A nanobody against a GyrI-like domain-containing protein from Eubacteriales

Target, a GyrI-like domain-containing protein: MEGDHHIPNFWRETPQETYDKILSLANAEPKGLLGVCANFSGHEFDYFIAASTTKQDLLDLEKLEVPATTWVIFEQEGTIPDLIGGFWSEWLPSSGYRRANENYPDIEVYPDEDFLKDNSKYELWFPVEKE

Starting binder, a 119-residue nanobody (VHH): QVQLVESGGGLVQAGGSLRLSCAASGSIYGYTIMGWYRQAPGKQRELVAAISSNGRTNYADSVKGRFTISRDNAKNTVYLQMNSLKPGDTAVYYCNLKAYYRRGADDYWGQGTQVTVSS

The two are predicted to dock like this:
């Protein structure tokens, strides 16, 4: 359970040159910096700071392939845990959908605004498919 | 990994009050919903009251206005104040914790505590 509450430190400790490299590749939707939760094993996952790109030269950065799917998007209505709770406990049970399988990440989207500012806007994207 | 310890059940006269407590121990993070379910003999287990980590509450119609749920997030403890008890409230009361993570939810149950309301 350590992964989620280590995430703010991961953002803070990431060198500026890494952010610059990632942003130099950003050219696709969703826009901005992304926090991608992937490679699930039970409740464990890897967390990536990323950007969407169509470029082939990734400057030695890791590529994550995200297959096409339907996304439900939650906008800044609480903390990340609150949005996760809302997805599982409120939206999903009555939706007619299930979360897509473990090969599909969930994604935090931080638009072109500086996400370190107070009042930064963000989105949480969950992959879903019809039951 | 998560243990729920219930207390406060017992025998009470109709019109009386009881306060149930349930403390959760172990590694609990993220968004949680804690609550109480009850099961009378021959009946299915039913929700009594639930409260989320951000304070949202849900009550069964049969207990609205008589029961109050509250929680102490720092102690991971949920309380159920039961007033104006009726013989129909007689049941085993189970503490429940649902914890929500990115890939799903875990669901934990206590052993249950008996509440008996005599007429």
């Amino acid at each position: 359970m350590e992964g989620d509450h280590h995430i703010p430190n991961f953002w803070r400790e990431t060198p500026q040159e890494t952010y610059d490299k990632i942003l130099s590749l950003a050219n696709a939707e969703p826009k901005g910096l992304l926090g991608v939760c992937a490679n699930f094993s039970g409740h464990e996952f890897d967390y990536f700071i990323a950007a969407s790109t169509t470029k082939q030269d990734l400057l030695d950065l890791e590529k994550l392939e995200v297959p096409a799917t339907t996304w439900v998007i939650f906008e800044q209505e609480g903390t990340i845990p609150d949005l996760i709770g809302g997805f599982w406990s409120e939206w999903l049970p009555s939706s007619g959908y299930r979360r897509a399988n473990e090969n599909y990440p969930d994604i935090e989207v931080y638009p072109d605004e500086d996400f370190l500012k107070d009042n930064s806007k963000y989105e949480l994207w969950f992959p879903v498919e019809k039951e | 990994q998560v243990q729920l310890v219930e207390s406060g059940g017992g025998l009470v006269q109709a019109g009386g009050s009881l306060r149930l407590s349930c403390a959760a121990s172990g590694s609990i993070y993220g968004y949680t919903i804690m609550g109480w379910y009850r099961q009378a003999p021959g009946k299915q287990r039913e929700l009594v009251a639930a409260i989320s980590s951000n304070g949202r509450t849900n009550y069964a119609d049969s207990v609205k206005g008589r029961f109050t749920i509250s929680r102490d997030n720092a102690k991971n403890t949920v309380y159920l104040q039961m007033n104006s008890l009726k013989p129909g409230d007689t049941a085993v009361y189970y503490c429940n914790l649902k914890a929500y993570y990115r890939r799903g939810a875990d669901d934990y149950w206590g052993q249950g505590t008996q509440v008996t309301v005599s007429s």

The target site comprised helical residues (D4, H5, I7, I80, P81, D82, I84, G85, W88, S89, E90), strand residues (C37, R99, D106, E108, L124, F126) and loop residues (F40, G42, H43, F45, E102). All structures and outcomes are model predictions, untested by experiment.

Numbering is sequential along each chain and follows no antibody scheme. Mutations were always in the binder, and each variant was built from the best design so far. Initially this was the starting nanobody, which the model could not place on the target with confidence.

(1) K98→G and A105→P removed a positive charge from CDR3 and introduced a proline. Neither original residue had a known partner. The pair was predicted to destabilize the complex. The variant also lacked a reliable pose, so contacts could not explain the result.

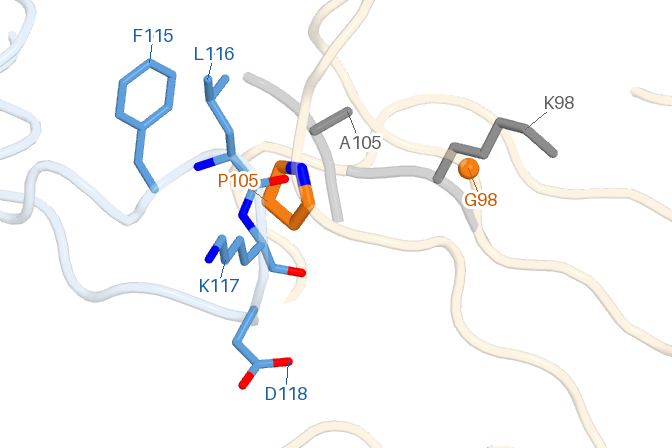
K98→G and A105→P near target F115, L116, K117 and D118, with the old binder laid onto the new pose (old side chains gray, new ones orange, target residues blue). Here and below, any dashes link polar atoms that lie close in one sampled model; only those that persist from model to model count as bonds in the text.

(2) Y29→F removed a hydroxyl from CDR1, and N54→S shortened a polar side chain in CDR2, both at positions without established contacts. Judged against the starting design, the variant conferred diminished predicted binding. Its placement remained uncertain.

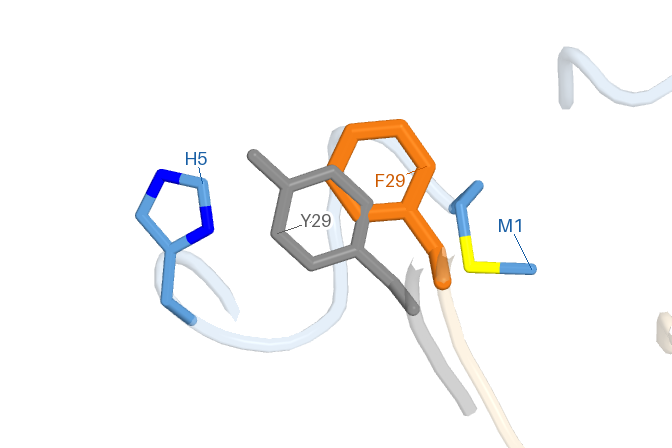
Y29→F with target M1 and H5.

(3) R56→H in CDR2 and Y101→W in CDR3 replaced residues of undefined role, giving up a dependable positive charge and enlarging an aromatic ring. Taken together, they appeared to disfavor binding in the model. No interface emerged to suggest why.

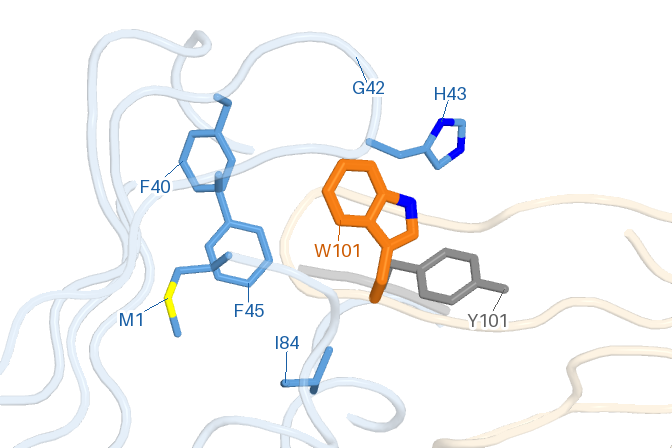
Y101→W with target M1, F40, G42, H43, F45 and I84.

(4) R56→F in CDR2 and Y100→E in CDR3 removed a positive charge and added a negative one, at positions with no assigned partners. The computed outcome was a less stable complex. The added negative charge may have suited this acidic target poorly, but there was no dependable pose to support that inference.

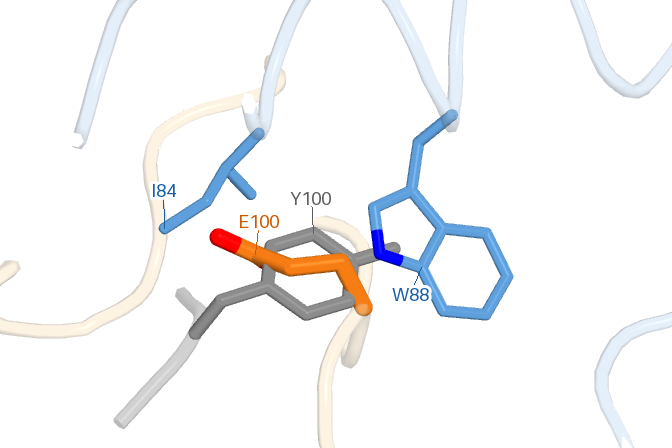
Y100→E near target I84 and W88, with the old binder laid onto the new pose.

(5) Y29→W and N54→R put larger side chains into CDR1 and CDR2, where the original contacts were unknown. Relative to the starting design, predicted binding was diminished. The binder still had no settled position, despite its added positive charge.

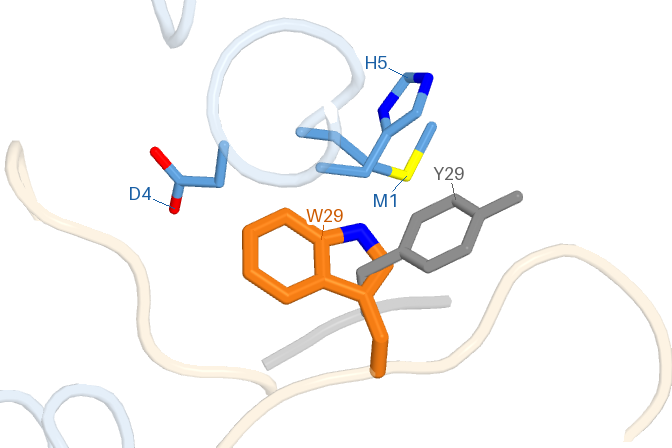
Y29→W with target M1, D4 and H5.

(6) Y31→R exchanged a CDR1 ring for a charged chain, and R102→K exchanged a CDR3 guanidinium for an amine. Neither old residue had defined contacts. In the model, the combination appeared to disfavor binding. The pose stayed unresolved, as did the cause.

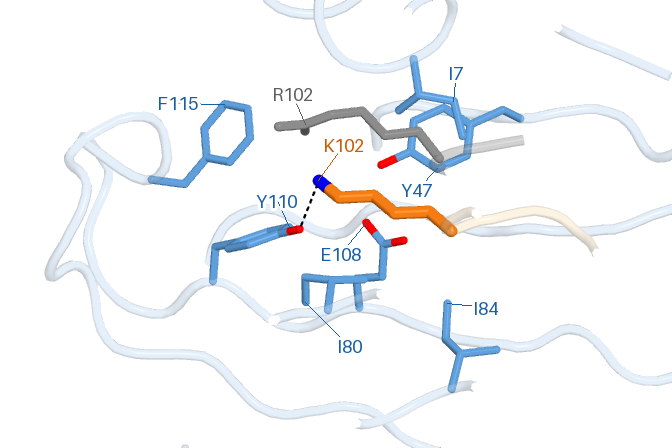
R102→K near target I7, Y47, I80, I84, E108, Y110 and F115, with the old binder laid onto the new pose.

(7) G30→P restricted the CDR1 backbone, and D106→S removed an acid from the binder's CDR3, again where no partners were established. These mutations were predicted to destabilize the complex. They yielded no trustworthy structure to interpret.

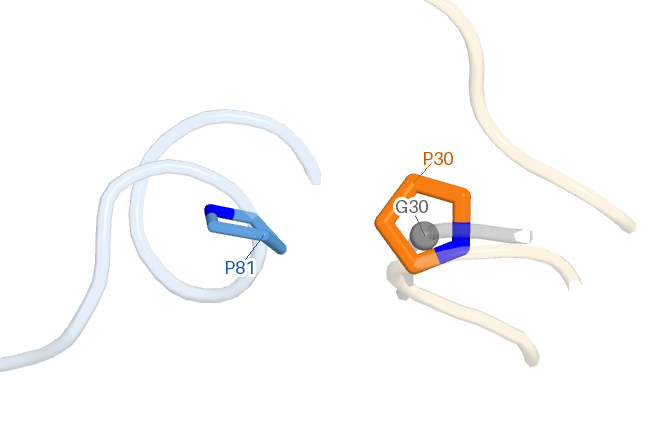
G30→P with target P81.

(8) N54→T introduced a branched side chain in CDR2, and Y100→W a larger ring in CDR3. What the original residues touched was unknown. Compared with the starting design, the variant showed weaker modelled binding, and its placement was too uncertain to supply a reason.

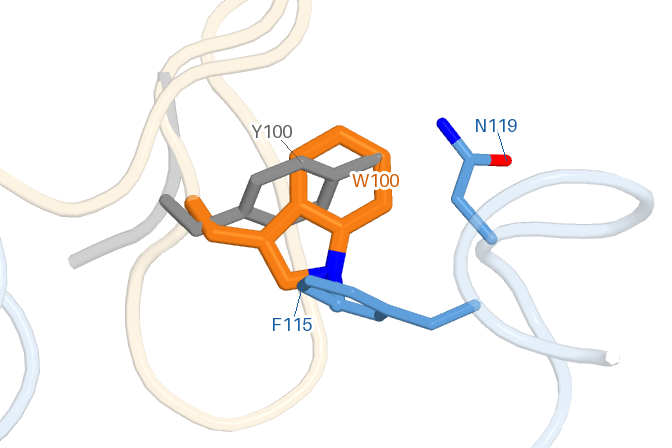
Y100→W near target F115 and N119, with the old binder laid onto the new pose.

(9) Y101→W and R102→A enlarged one CDR3 side chain and truncated its neighbor, neither of which had assigned contacts. Together they appeared to disfavor predicted binding, and the pose remained undefined. Y101→W had now featured in two unfavorable variants, but never alone.

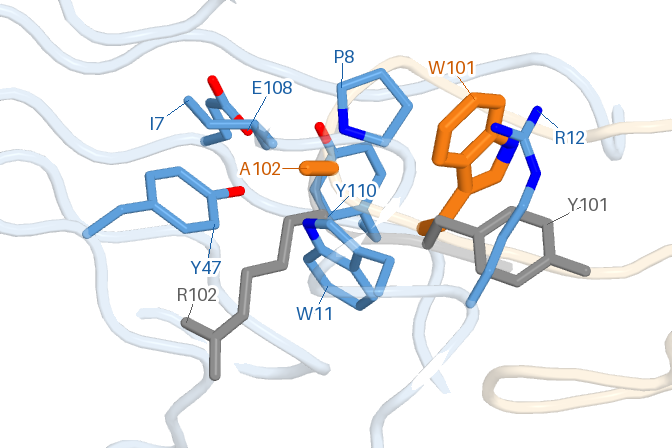
Y101→W and R102→A near target I7, P8, W11, R12, Y47, E108 and Y110, with the old binder laid onto the new pose.

(10) G30→E added an acid to CDR1, and R103→L made a charged CDR3 position hydrophobic. Neither old residue had known partners. The pair was predicted to stabilize the complex, and both mutations were carried forward. The binder now adopted a defined pose, with L103 against target F40, R99 and E102. Leucine plausibly suited the F40 ring and the aliphatic parts of the other two side chains, whereas arginine might have been repelled by R99. Binder E30 lay near the like-charged target D4, a possible liability, although the two effects were not separated.

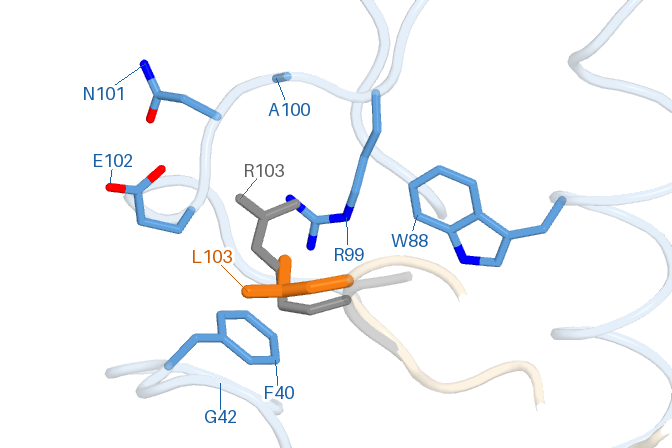
R103→L with target F40, G42, W88, R99, A100, N101 and E102.

(11) Y31→M replaced a CDR1 ring that rested on target P81, D82 and G85, and G104→M enlarged a CDR3 glycine that grazed target W88. Judged against variant 10, the pair conferred greatly diminished predicted binding. The defined pose was lost. Methionine may have been a poor substitute for a flat ring on the helix, or too bulky beside W88.

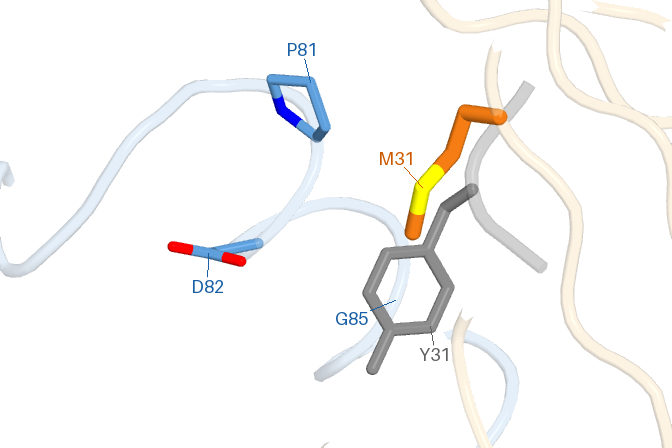
Y31→M with target P81, D82 and G85.

(12) N54→T altered a CDR2 residue in marginal contact with target D82, and Y100→G removed a CDR3 ring that lay against target G85, W88 and S89. Taken together, they appeared to disfavor binding strongly in the model. The binder could no longer be placed reliably. Loss of the tyrosine's packing seemed the likelier cause, though it was not tested alone.

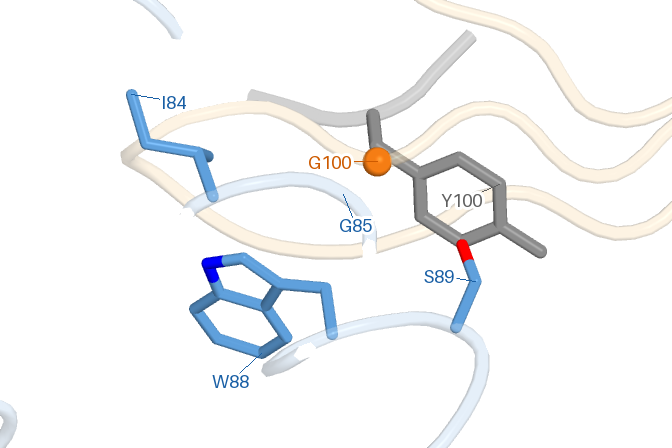
Y100→G with target I84, G85, W88 and S89.

(13) Y31→F removed the hydroxyl from the ring on target P81, D82 and G85, and A105→P replaced a CDR3 alanine with no persistent target contact. The computed outcome was a much more stable complex, and both mutations were kept. F31 retained P81 and G85 but no longer touched D82, while P105 packed against target W88. Binder Y29 also gained contact with target D4 and P81. Phenylalanine probably suited the nonpolar helix surface, and proline may have both stiffened CDR3 and complemented the tryptophan ring. Neither could be credited alone, and A105→P had been part of unfavorable variant 1, with a different partner and background.

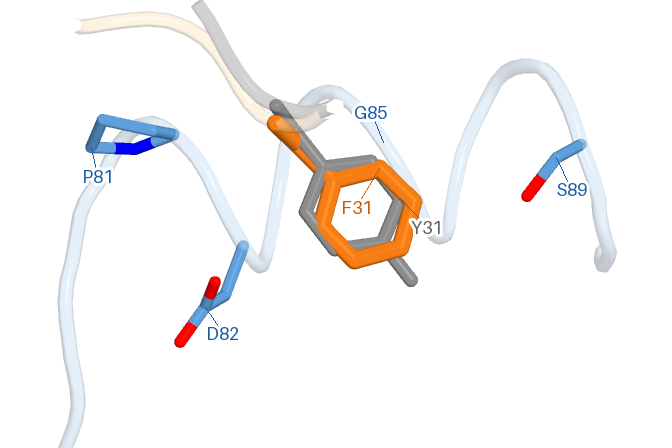
Y31→F with target P81, D82, G85 and S89.

(14) F31→L replaced the ring on target P81 and G85, and N54→F put a ring where asparagine brushed target D82. Against variant 13, predicted binding was sharply diminished. No dependable pose remained. As in variant 11, position 31 may have needed a flat aromatic face, but a bulky hydrophobe beside D82 could also have been responsible.

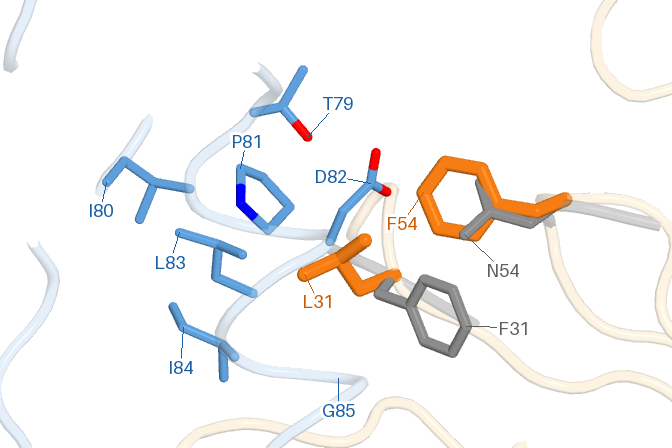
F31→L and N54→F near the target segment from T79 to G85, with the variant laid onto the earlier design's pose.

(15) Y29→R replaced a CDR1 ring packed on target D4 and P81, and R102→Q neutralized an extensively engaged CDR3 residue. Binder R102 had formed salt bridges with target D4, D106 and E108, packed against C37, F40, F45, I84 and D106, and made a backbone hydrogen bond to W88. The pair appeared to disfavor modelled binding. Q102 kept the hydrogen bond and most of the packing, but lost C37 and the salt bridges. Binder R29 paired with target D4, and binder E30 left D4 and touched P81. These gains apparently did not offset the loss of a positive charge within the acidic pocket.

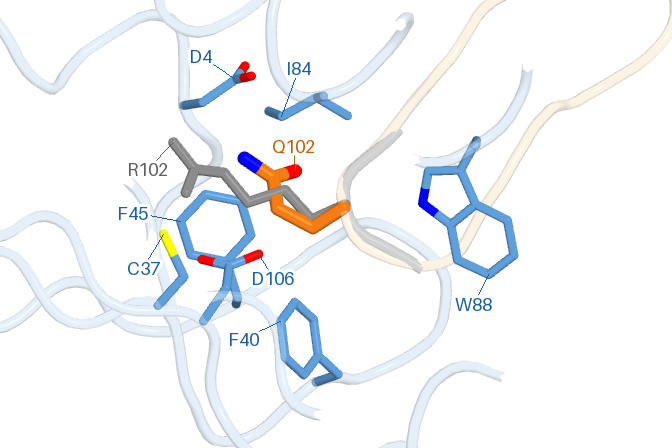
R102→Q with target D4, C37, F40, F45, I84, W88 and D106.

(16) Y29→I replaced the ring on target D4 and P81 with a branched aliphatic group, and A99→L enlarged a CDR3 residue that had no lasting target contact. Made on variant 13, the pair was predicted to stabilize the complex, and both mutations were retained. I29 packed against target D4 and H5, giving up P81, and may have fitted the N-terminal helix more closely. Binder L99 still made no consistent target contact, so any contribution was presumably indirect.

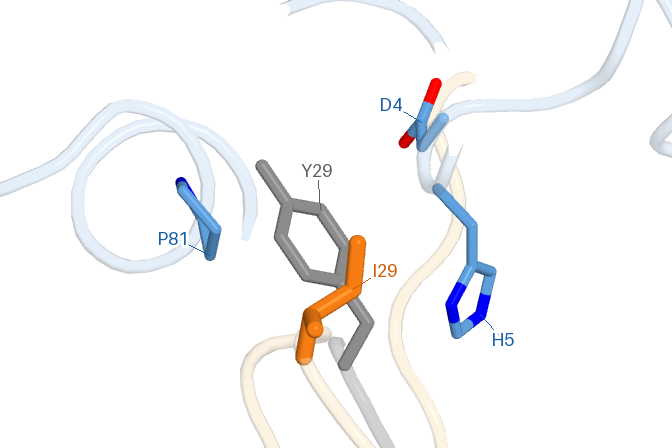
Y29→I with target D4, H5 and P81.

Variant 16 was the best design overall, with a confidently modelled interface and far better predicted binding than the start. It carried Y29→I, G30→E, Y31→F, A99→L, R103→L and A105→P.

Final binder: QVQLVESGGGLVQAGGSLRLSCAASGSIIEFTIMGWYRQAPGKQRELVAAISSNGRTNYADSVKGRFTISRDNAKNTVYLQMNSLKPGDTAVYYCNLKLYYRLGPDDYWGQGTQVTVSS

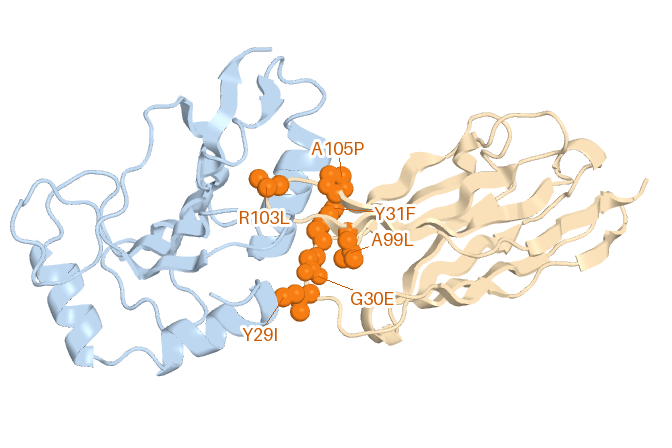
The whole final complex, with the target in pale blue, the binder in pale orange and the side chains that differ from the start as orange spheres.

The predictions favored an interface centered on CDR3, with binder R102 reaching past target F40, F45 and I84 to the acids D4, D106 and E108. Around it, they favored tyrosine at binder position 100 against target G85, W88 and S89, leucine at 103 against F40, and proline at 105 against W88. In CDR1, they favored phenylalanine at 31 on target P81 and G85, and isoleucine at 29 beside D4 and H5. Binder R56 formed a salt bridge with target E90, binder Y101 packed on H43 and made a backbone hydrogen bond to W88, and binder D106 hydrogen-bonded to H43. Binder E30 remained near target D4 and was of unproven benefit.

The predictions argued against neutralizing binder R102, removing the rings at 31 or 100, and adding bulk at 54 or 104. Because every mutation was made as one of a pair, each of these preferences remains an inference.